The nanobody in this study covers a patch of strands and adjoining loops on phosphoadenosine phosphosulfate reductase from Erythrobacter, where hydrophobic side chains lie among charged ones. All structures and binding changes here are computed, and none has been checked by experiment.

Target: MIGLNGIAMLAACGAETGVQVDDAPVSNPAELEASLAADGQPAEGFYRAVDETGFVLIEELRSDGTYVFTDADGKLIEEGTYVQRTPQLPCFTPKAEGAVEKCYLDEIGEDGVWRTTDPDTGIVSVIERIEQL

Starting nanobody: QVQLQESGGGLVQPGGSLRLSCAASGTLANLYYLGWYRQAPGKERELVASITSSLYTNYAESVEGRFTISRDNVKNTLYLQMNSLKPEDTAMYYCRDNIRQSWGQGTQVTVSS

The two are predicted to dock like this:
């Protein structure tokens, strides 16, 4: 998620005192960015993802780092933990034996449409935030 | 389009086991959300088990602990291992691509004393 951590250290190198900033006021800019989604807002919330076949996935991302995916009728499809490695790279680890983290590629195009690409299938879904269900 | 073909059904005594297979044309890795369903005569189809490409599984309460769904992307096959079979498990069993809503033709499982 935070592969460019070294860039965020510019503020620490420019500190006016030059001493250790054990209580630095901006010690976790990467943690804040890790919680942001592709639209620049906190990742927590509810989303509707619709793929090219018309299949609807309802996503709930929680502030404690857990997620739930359901179908349009509320039937559980998958749950587990997530991290935003970047705003464009949400990564999900299902609560399942042998599970591995899966990261999607999120992009908001010039047309304003939020698309997520499943790297295993190449399937693109359109994402929109929705109100709590 | 993906095409699905079930096999492995048959007649078995209570307490027995069967392993159902579902062969998919195309790569199974492109099939995010798969399931096994069953339908007894005169009843609605019901979900038995589902699995995502990330290996997250769900089971109907009536089969939990007895049935195991799995997938093998190398063999392009979805499986249902059915243990401790009961007469209530008698039904036509179908595999399904839940995304495309595509069904297989079904395989009959009959559990009779």
């Amino acid at each position: 998620m935070i592969g460019l951590n070294g860039i965020a250290m510019l503020a620490a190198c420019g500190a006016e005192t030059g001493v250790q900033v054990d209580d630095a006021p901006v010690s976790n800019p990467a943690e804040l960015e890790a919680s942001l989604a592709a639209d620049g807002q906190p990742a927590e919330g509810f989303y509707r993802a619709v793929d090219e076949t018309g299949f609807v996935l309802i996503e709930e991302l929680r502030s404690d780092g857990t997620y739930v995916f359901t179908d349009a009728d509320g039937k559980l499809i998958e749950e587990g933990t997530y991290v935003q490695r970047t705003p464009q790279l949400p990564c999900f680890t299902p609560k399942a034996e042998g599970a591995v983290e899966k990261c999607y590629l999120d992009e908001i195009g010039e047309d304003g449409v939020w698309r997520t690409t499943d790297p295993d299938t190449g399937i693109v879904s359109v994402i929109e935030r929705i109100e709590q269900l | 389009q993906v095409q699905l073909q079930e096999s492995g059904g048959g007649l078995v005594q209570p307490g027995g086991s069967l392993r159902l297979s579902c062969a998919a044309s195309g790569t199974l890795a492109n099939l995010y959300y798969l399931g096994w369903y069953r339908q007894a005569p005169g009843k609605e189809r019901e979900l038995v088990a589902s699995i995502t490409s990330s290996l997250y599984t769900n089971y109907a309460e009536s089969v939990e602990g007895r049935f195991t769904i799995s997938r093998d992307n190398v063999k392009n096959t979805l499986y249902l291992q059915m243990n401790s079979l009961k007469p209530e498990d008698t039904a036509m069993y179908y595999c399904r691509d839940n995304i495309r809503q595509s069904w297989g033709q079904g395989t009959q499982v009959t559990v009779s004393s």

Residues are numbered sequentially along each chain, not by an antibody scheme. Each candidate makes one substitution in the working design, the best nanobody so far.

## Y33M in CDR1

Q: Would Y33M tighten or loosen the grip on the target?

A: Loosen it greatly, the prediction says. The nanobody's Tyr33 rests against target Ile77, whereas the methionine variant cannot be placed reliably. A flat, rigid ring may support this contact better than a flexible chain.

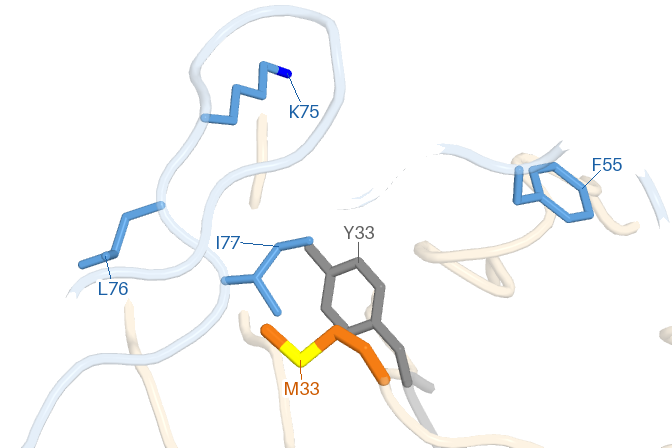
Y33M near target Phe55, Lys75, Leu76 and Ile77, with the old side chain gray, the new one orange and target residues blue. Dashes in these pictures mark polar contacts in a single prediction; the discussion ignores those that don't recur across predictions.

## T57A in CDR2

Q: Is T57A expected to keep, gain or lose binding?

A: It is expected to gain a great deal. Neither threonine nor alanine here touches the target consistently, but the nanobody's Tyr33 picks up a contact with target Phe55. The benefit may be indirect, perhaps through how CDR2 settles. T57A joins the working design.

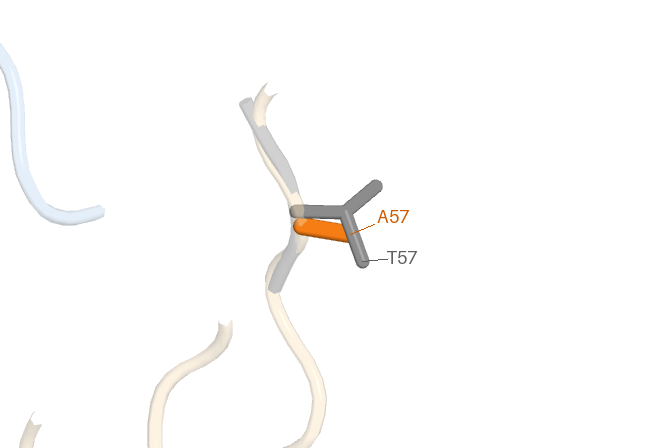
T57A, with no target residue close enough to be drawn.

## T52N in CDR2

Q: How does T52N compare with the working design in affinity?

A: Its predicted affinity falls far short. Thr52 lies against target Ile77 and Glu78 and hydrogen-bonds to the glutamate; with asparagine, no dependable binding arrangement emerges. Threonine offers a methyl and a hydroxyl close to the backbone, a pairing an amide probably cannot mimic.

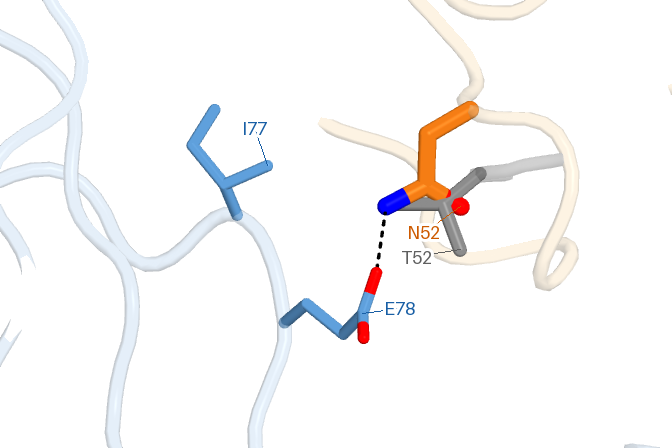
T52N beside target Ile77 and Glu78.

## N98F in CDR3

Q: Does N98F strengthen or weaken the hold?

A: It weakens the modelled hold sharply. Phenylalanine, like Asn98, only grazes target Phe55. The nanobody's Ser53 gains a hydrogen bond to target Lys102, but its Tyr32 loses both a contact with target Ile77 and a hydrogen bond to Glu78. The ring seems to disturb CDR1 for little return.

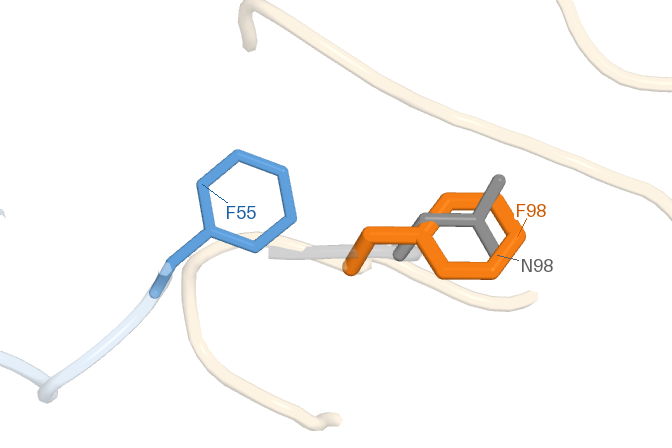
N98F near target Phe55.

## N58G in CDR2

Q: Is binding likely to rise, fall or hold with N58G?

A: It is predicted to fall steeply. Asn58 hydrogen-bonds to the backbone of target Leu76 and Ile77, and the glycine variant has no trustworthy placement. Removing the amide probably releases an anchor on the target's main chain, and glycine may also make CDR2 floppier.

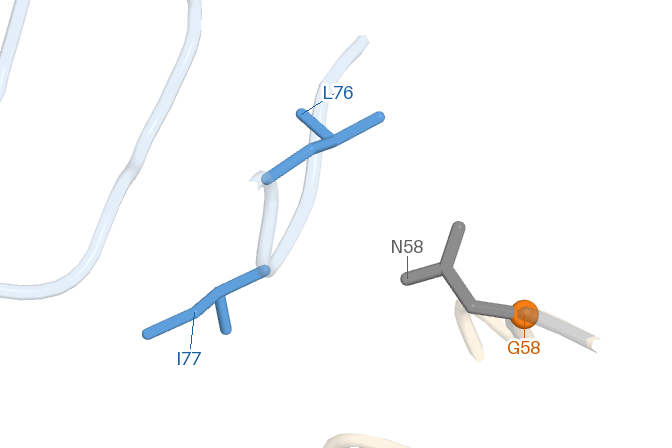
N58G laid onto the earlier design's pose, beside target Leu76 and Ile77.

## N98I in CDR3

Q: Where does N98I stand against the working design?

A: Far behind it in computed binding. Asparagine's faint touch on target Phe55 gives way to no lasting contact, although the nanobody's Ser53 again bonds to target Lys102. These contacts do not explain so large a drop.

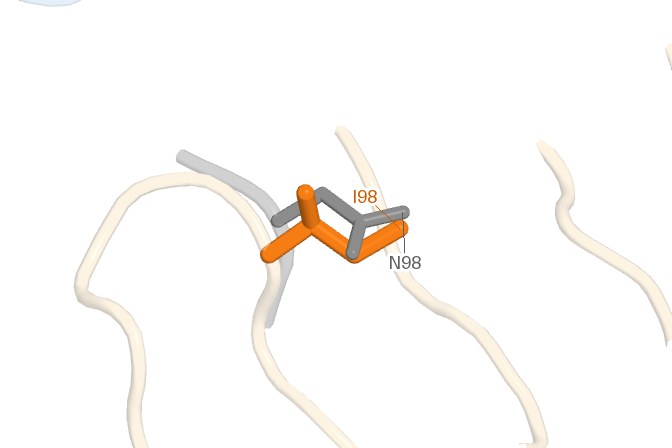
N98I, with no target residue near enough to be shown.

## S54F in CDR2

Q: Would S54F firm up or relax the grip?

A: Relax it severely, by prediction. Ser54 sits against target Pro94, and with phenylalanine the complex becomes uncertain. Aromatic rings often stack well on proline, but this spot may be too cramped for one.

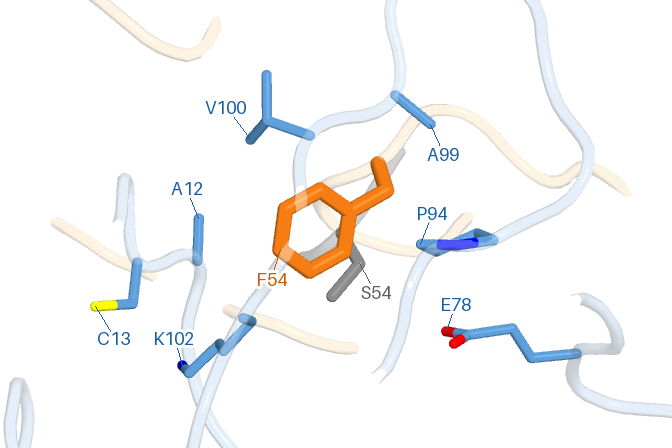
S54F among target residues including Glu78, Pro94, Val100 and Lys102.

## S54I in CDR2

Q: Should S54I preserve, add or cost binding?

A: It is expected to cost a great deal. Serine's contact with target Pro94 is again replaced by an unresolved binding arrangement. Isoleucine is smaller than phenylalanine, yet may still be too bulky, or too nonpolar beside the target's charged Glu78 and Lys102.

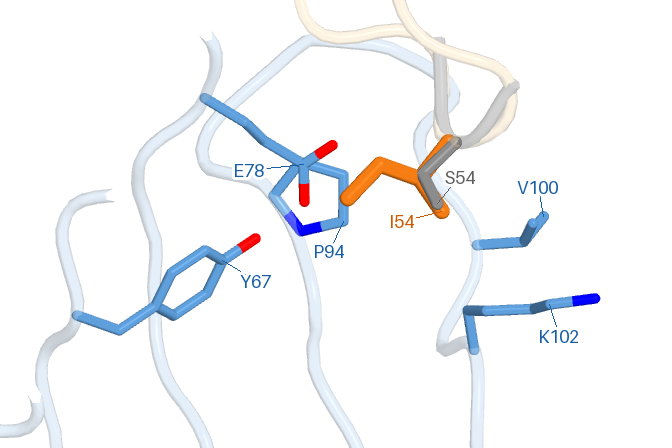
S54I overlaid on the earlier pose, near target Glu78, Pro94 and Lys102.

## R100K in CDR3

Q: How does R100K measure up in affinity?

A: It is predicted to trail badly. Arginine and lysine both just brush target Thr53. Elsewhere, the nanobody's Tyr33 leaves target Phe55, while its Tyr56 and Asn58 lose their contacts with target Leu76. Since the positive charge stays, arginine's shape or hydrogen bonding may help position the loops.

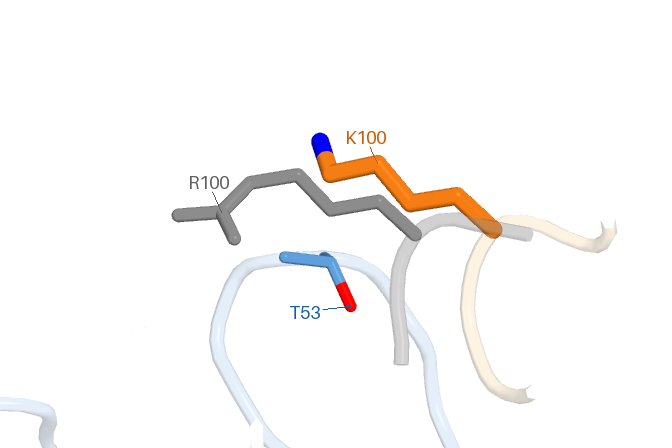
R100K near target Thr53.

## N98Y in CDR3

Q: Would N98Y make the grip tighter or looser?

A: Much looser, as modelled. Where asparagine skims target Phe55, tyrosine presses against it and Asp71, hydrogen-bonding to the aspartate. The nanobody's Tyr32 also reaches target Phe55 and its Tyr33 bonds to target Lys75, while its Tyr56 loses target Leu76. The richer contacts leave the decline unexplained; with phenylalanine and isoleucine also faring poorly, Asn98 may matter for CDR3's own shape.

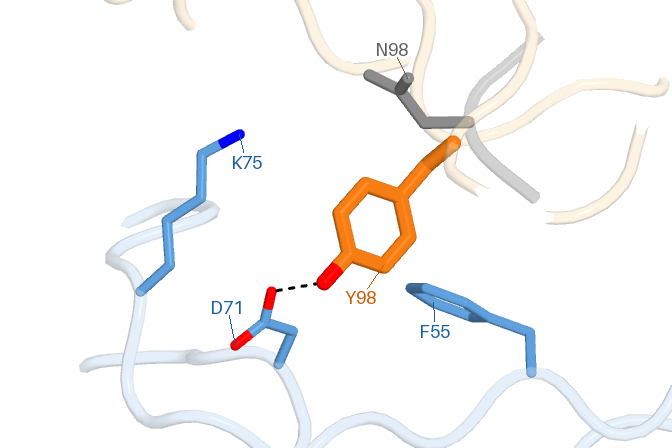
N98Y with target Phe55, Asp71 and Lys75.

## S54T in CDR2

Q: Is S54T expected to keep, gain or lose binding?

A: It is expected to gain. Threonine retains serine's contact with target Pro94, adds one with Lys102 and hydrogen-bonds to Glu78. Unlike phenylalanine or isoleucine, it keeps a hydroxyl and adds only a methyl, which plausibly suits a tight, partly charged site. S54T joins T57A in the working design.

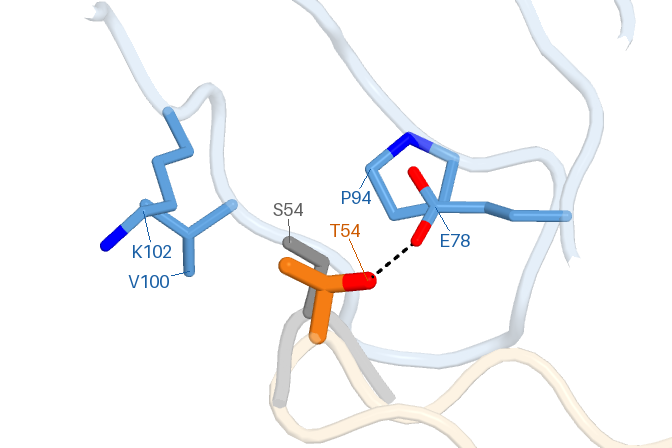
S54T among target Glu78, Pro94, Val100 and Lys102.

## T52Q in CDR2

Q: How does T52Q compare with the updated working design?

A: Its computed binding is far weaker. Thr52 touches target Ile77 and bonds to Glu78, while glutamine, like asparagine, yields no convincing complex. Both amides can donate hydrogen bonds, so threonine's compact shape is probably what counts.

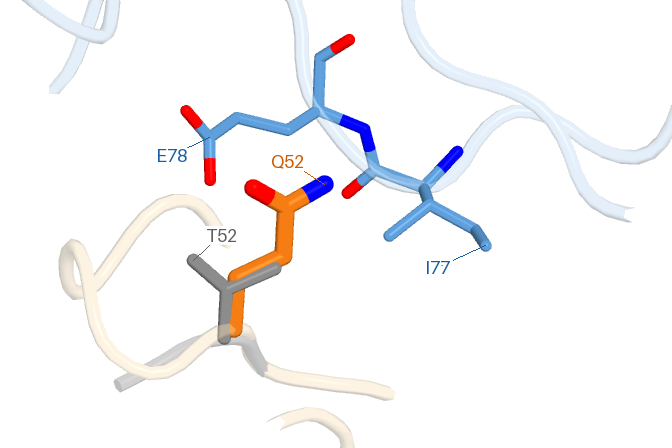
T52Q set onto the earlier pose, beside target Ile77 and Glu78.

## Y56R in CDR2

Q: Does Y56R reinforce or loosen the hold?

A: It is predicted to loosen it drastically. Tyr56 spreads across target Leu76, Ile77, Glu78, Glu79, Pro94 and Lys95, and hydrogen-bonds to Glu79. The arginine variant cannot be positioned with confidence. A positive charge might suit the glutamates, but apparently cannot replace the ring's broad packing.

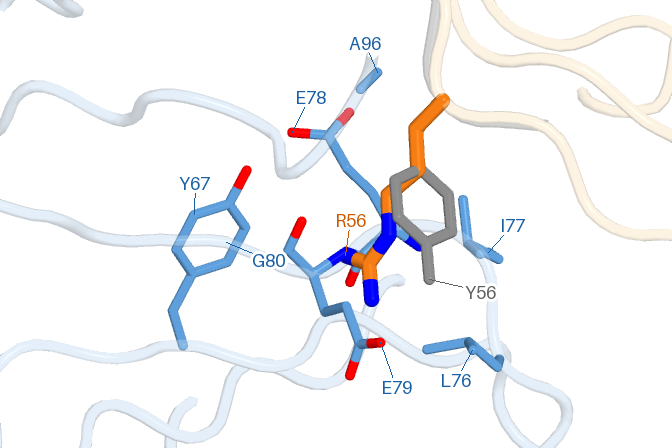
Y56R superimposed on the earlier pose, near target Leu76, Ile77, Glu78 and Glu79.

## N58Y in CDR2

Q: Is N58Y likely to maintain, increase or reduce binding?

A: Likely to reduce it, in the prediction. Tyrosine leans on target Leu76 but gives up asparagine's hydrogen bonds to the backbone of Leu76 and Ile77. The setback is milder than with glycine, suggesting that packing partly makes up for the missing bonds.

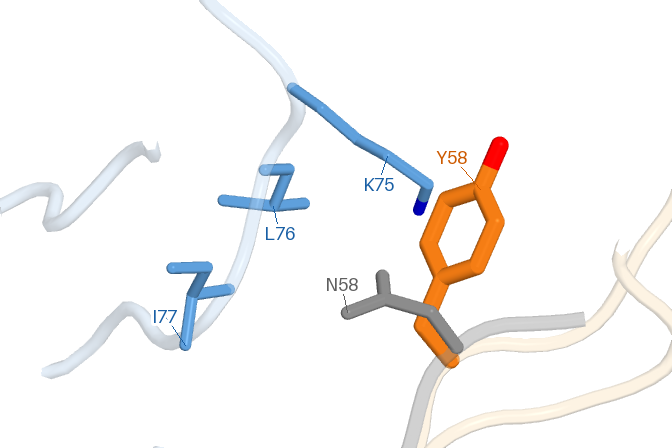
N58Y beside target Lys75, Leu76 and Ile77.

## I99F in CDR3

Q: How does I99F fare against the working design?

A: Its predicted affinity is far lower. Isoleucine and phenylalanine both lie against target Phe55, so the contacts offer no clear explanation. The branched aliphatic chain may simply fit better than a second ring.

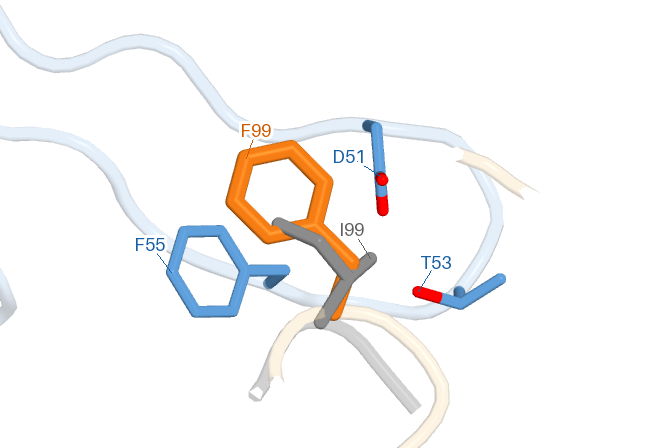
I99F near target Asp51, Thr53 and Phe55.

## What this target wants

The best design overall carries S54T/T57A. Its predicted binding is far better than that of the starting nanobody, and its interface is modelled with confidence.

Final nanobody: QVQLQESGGGLVQPGGSLRLSCAASGTLANLYYLGWYRQAPGKERELVASITSTLYANYAESVEGRFTISRDNVKNTLYLQMNSLKPEDTAMYYCRDNIRQSWGQGTQVTVSS

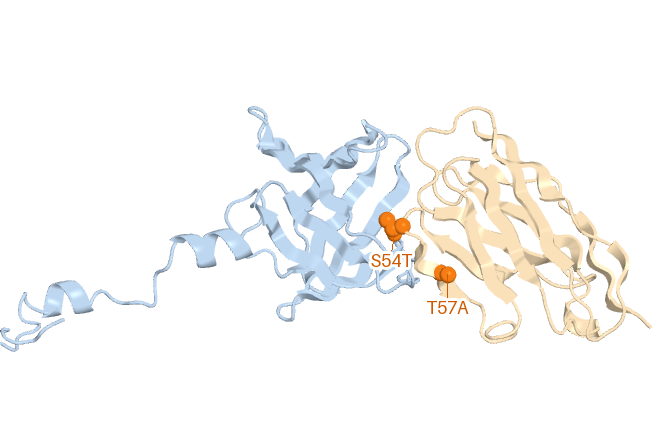
The final complex, with the target pale blue, the nanobody pale orange and the side chains changed by S54T/T57A as orange spheres.

The predictions favor an interface carried by CDR2 along the target's Leu76 to Glu79 stretch. The nanobody does best with small hydroxyl-bearing threonines at 52 and 54, both bonding to target Glu78, a broad tyrosine at 56, and an asparagine at 58 to bind the target's backbone. Alanine is preferred over threonine at 57, apparently for indirect reasons.

Around that core, the nanobody's Tyr33 and Ile99 supply aromatic and aliphatic cover for target Phe55. Its Tyr32 touches target Ile77 and bonds to Glu78, and its Asn30 bonds to target Asp51 and touches Ile123, though neither position is varied here. Asn98 and Arg100 are worth keeping despite their slight contacts.

The predictions disfavor amides at nanobody position 52, large nonpolar or aromatic groups at 54 and 98, a ring at 99, flexible chains in place of Tyr33 or Tyr56, and loss of the backbone hydrogen bonds at 58.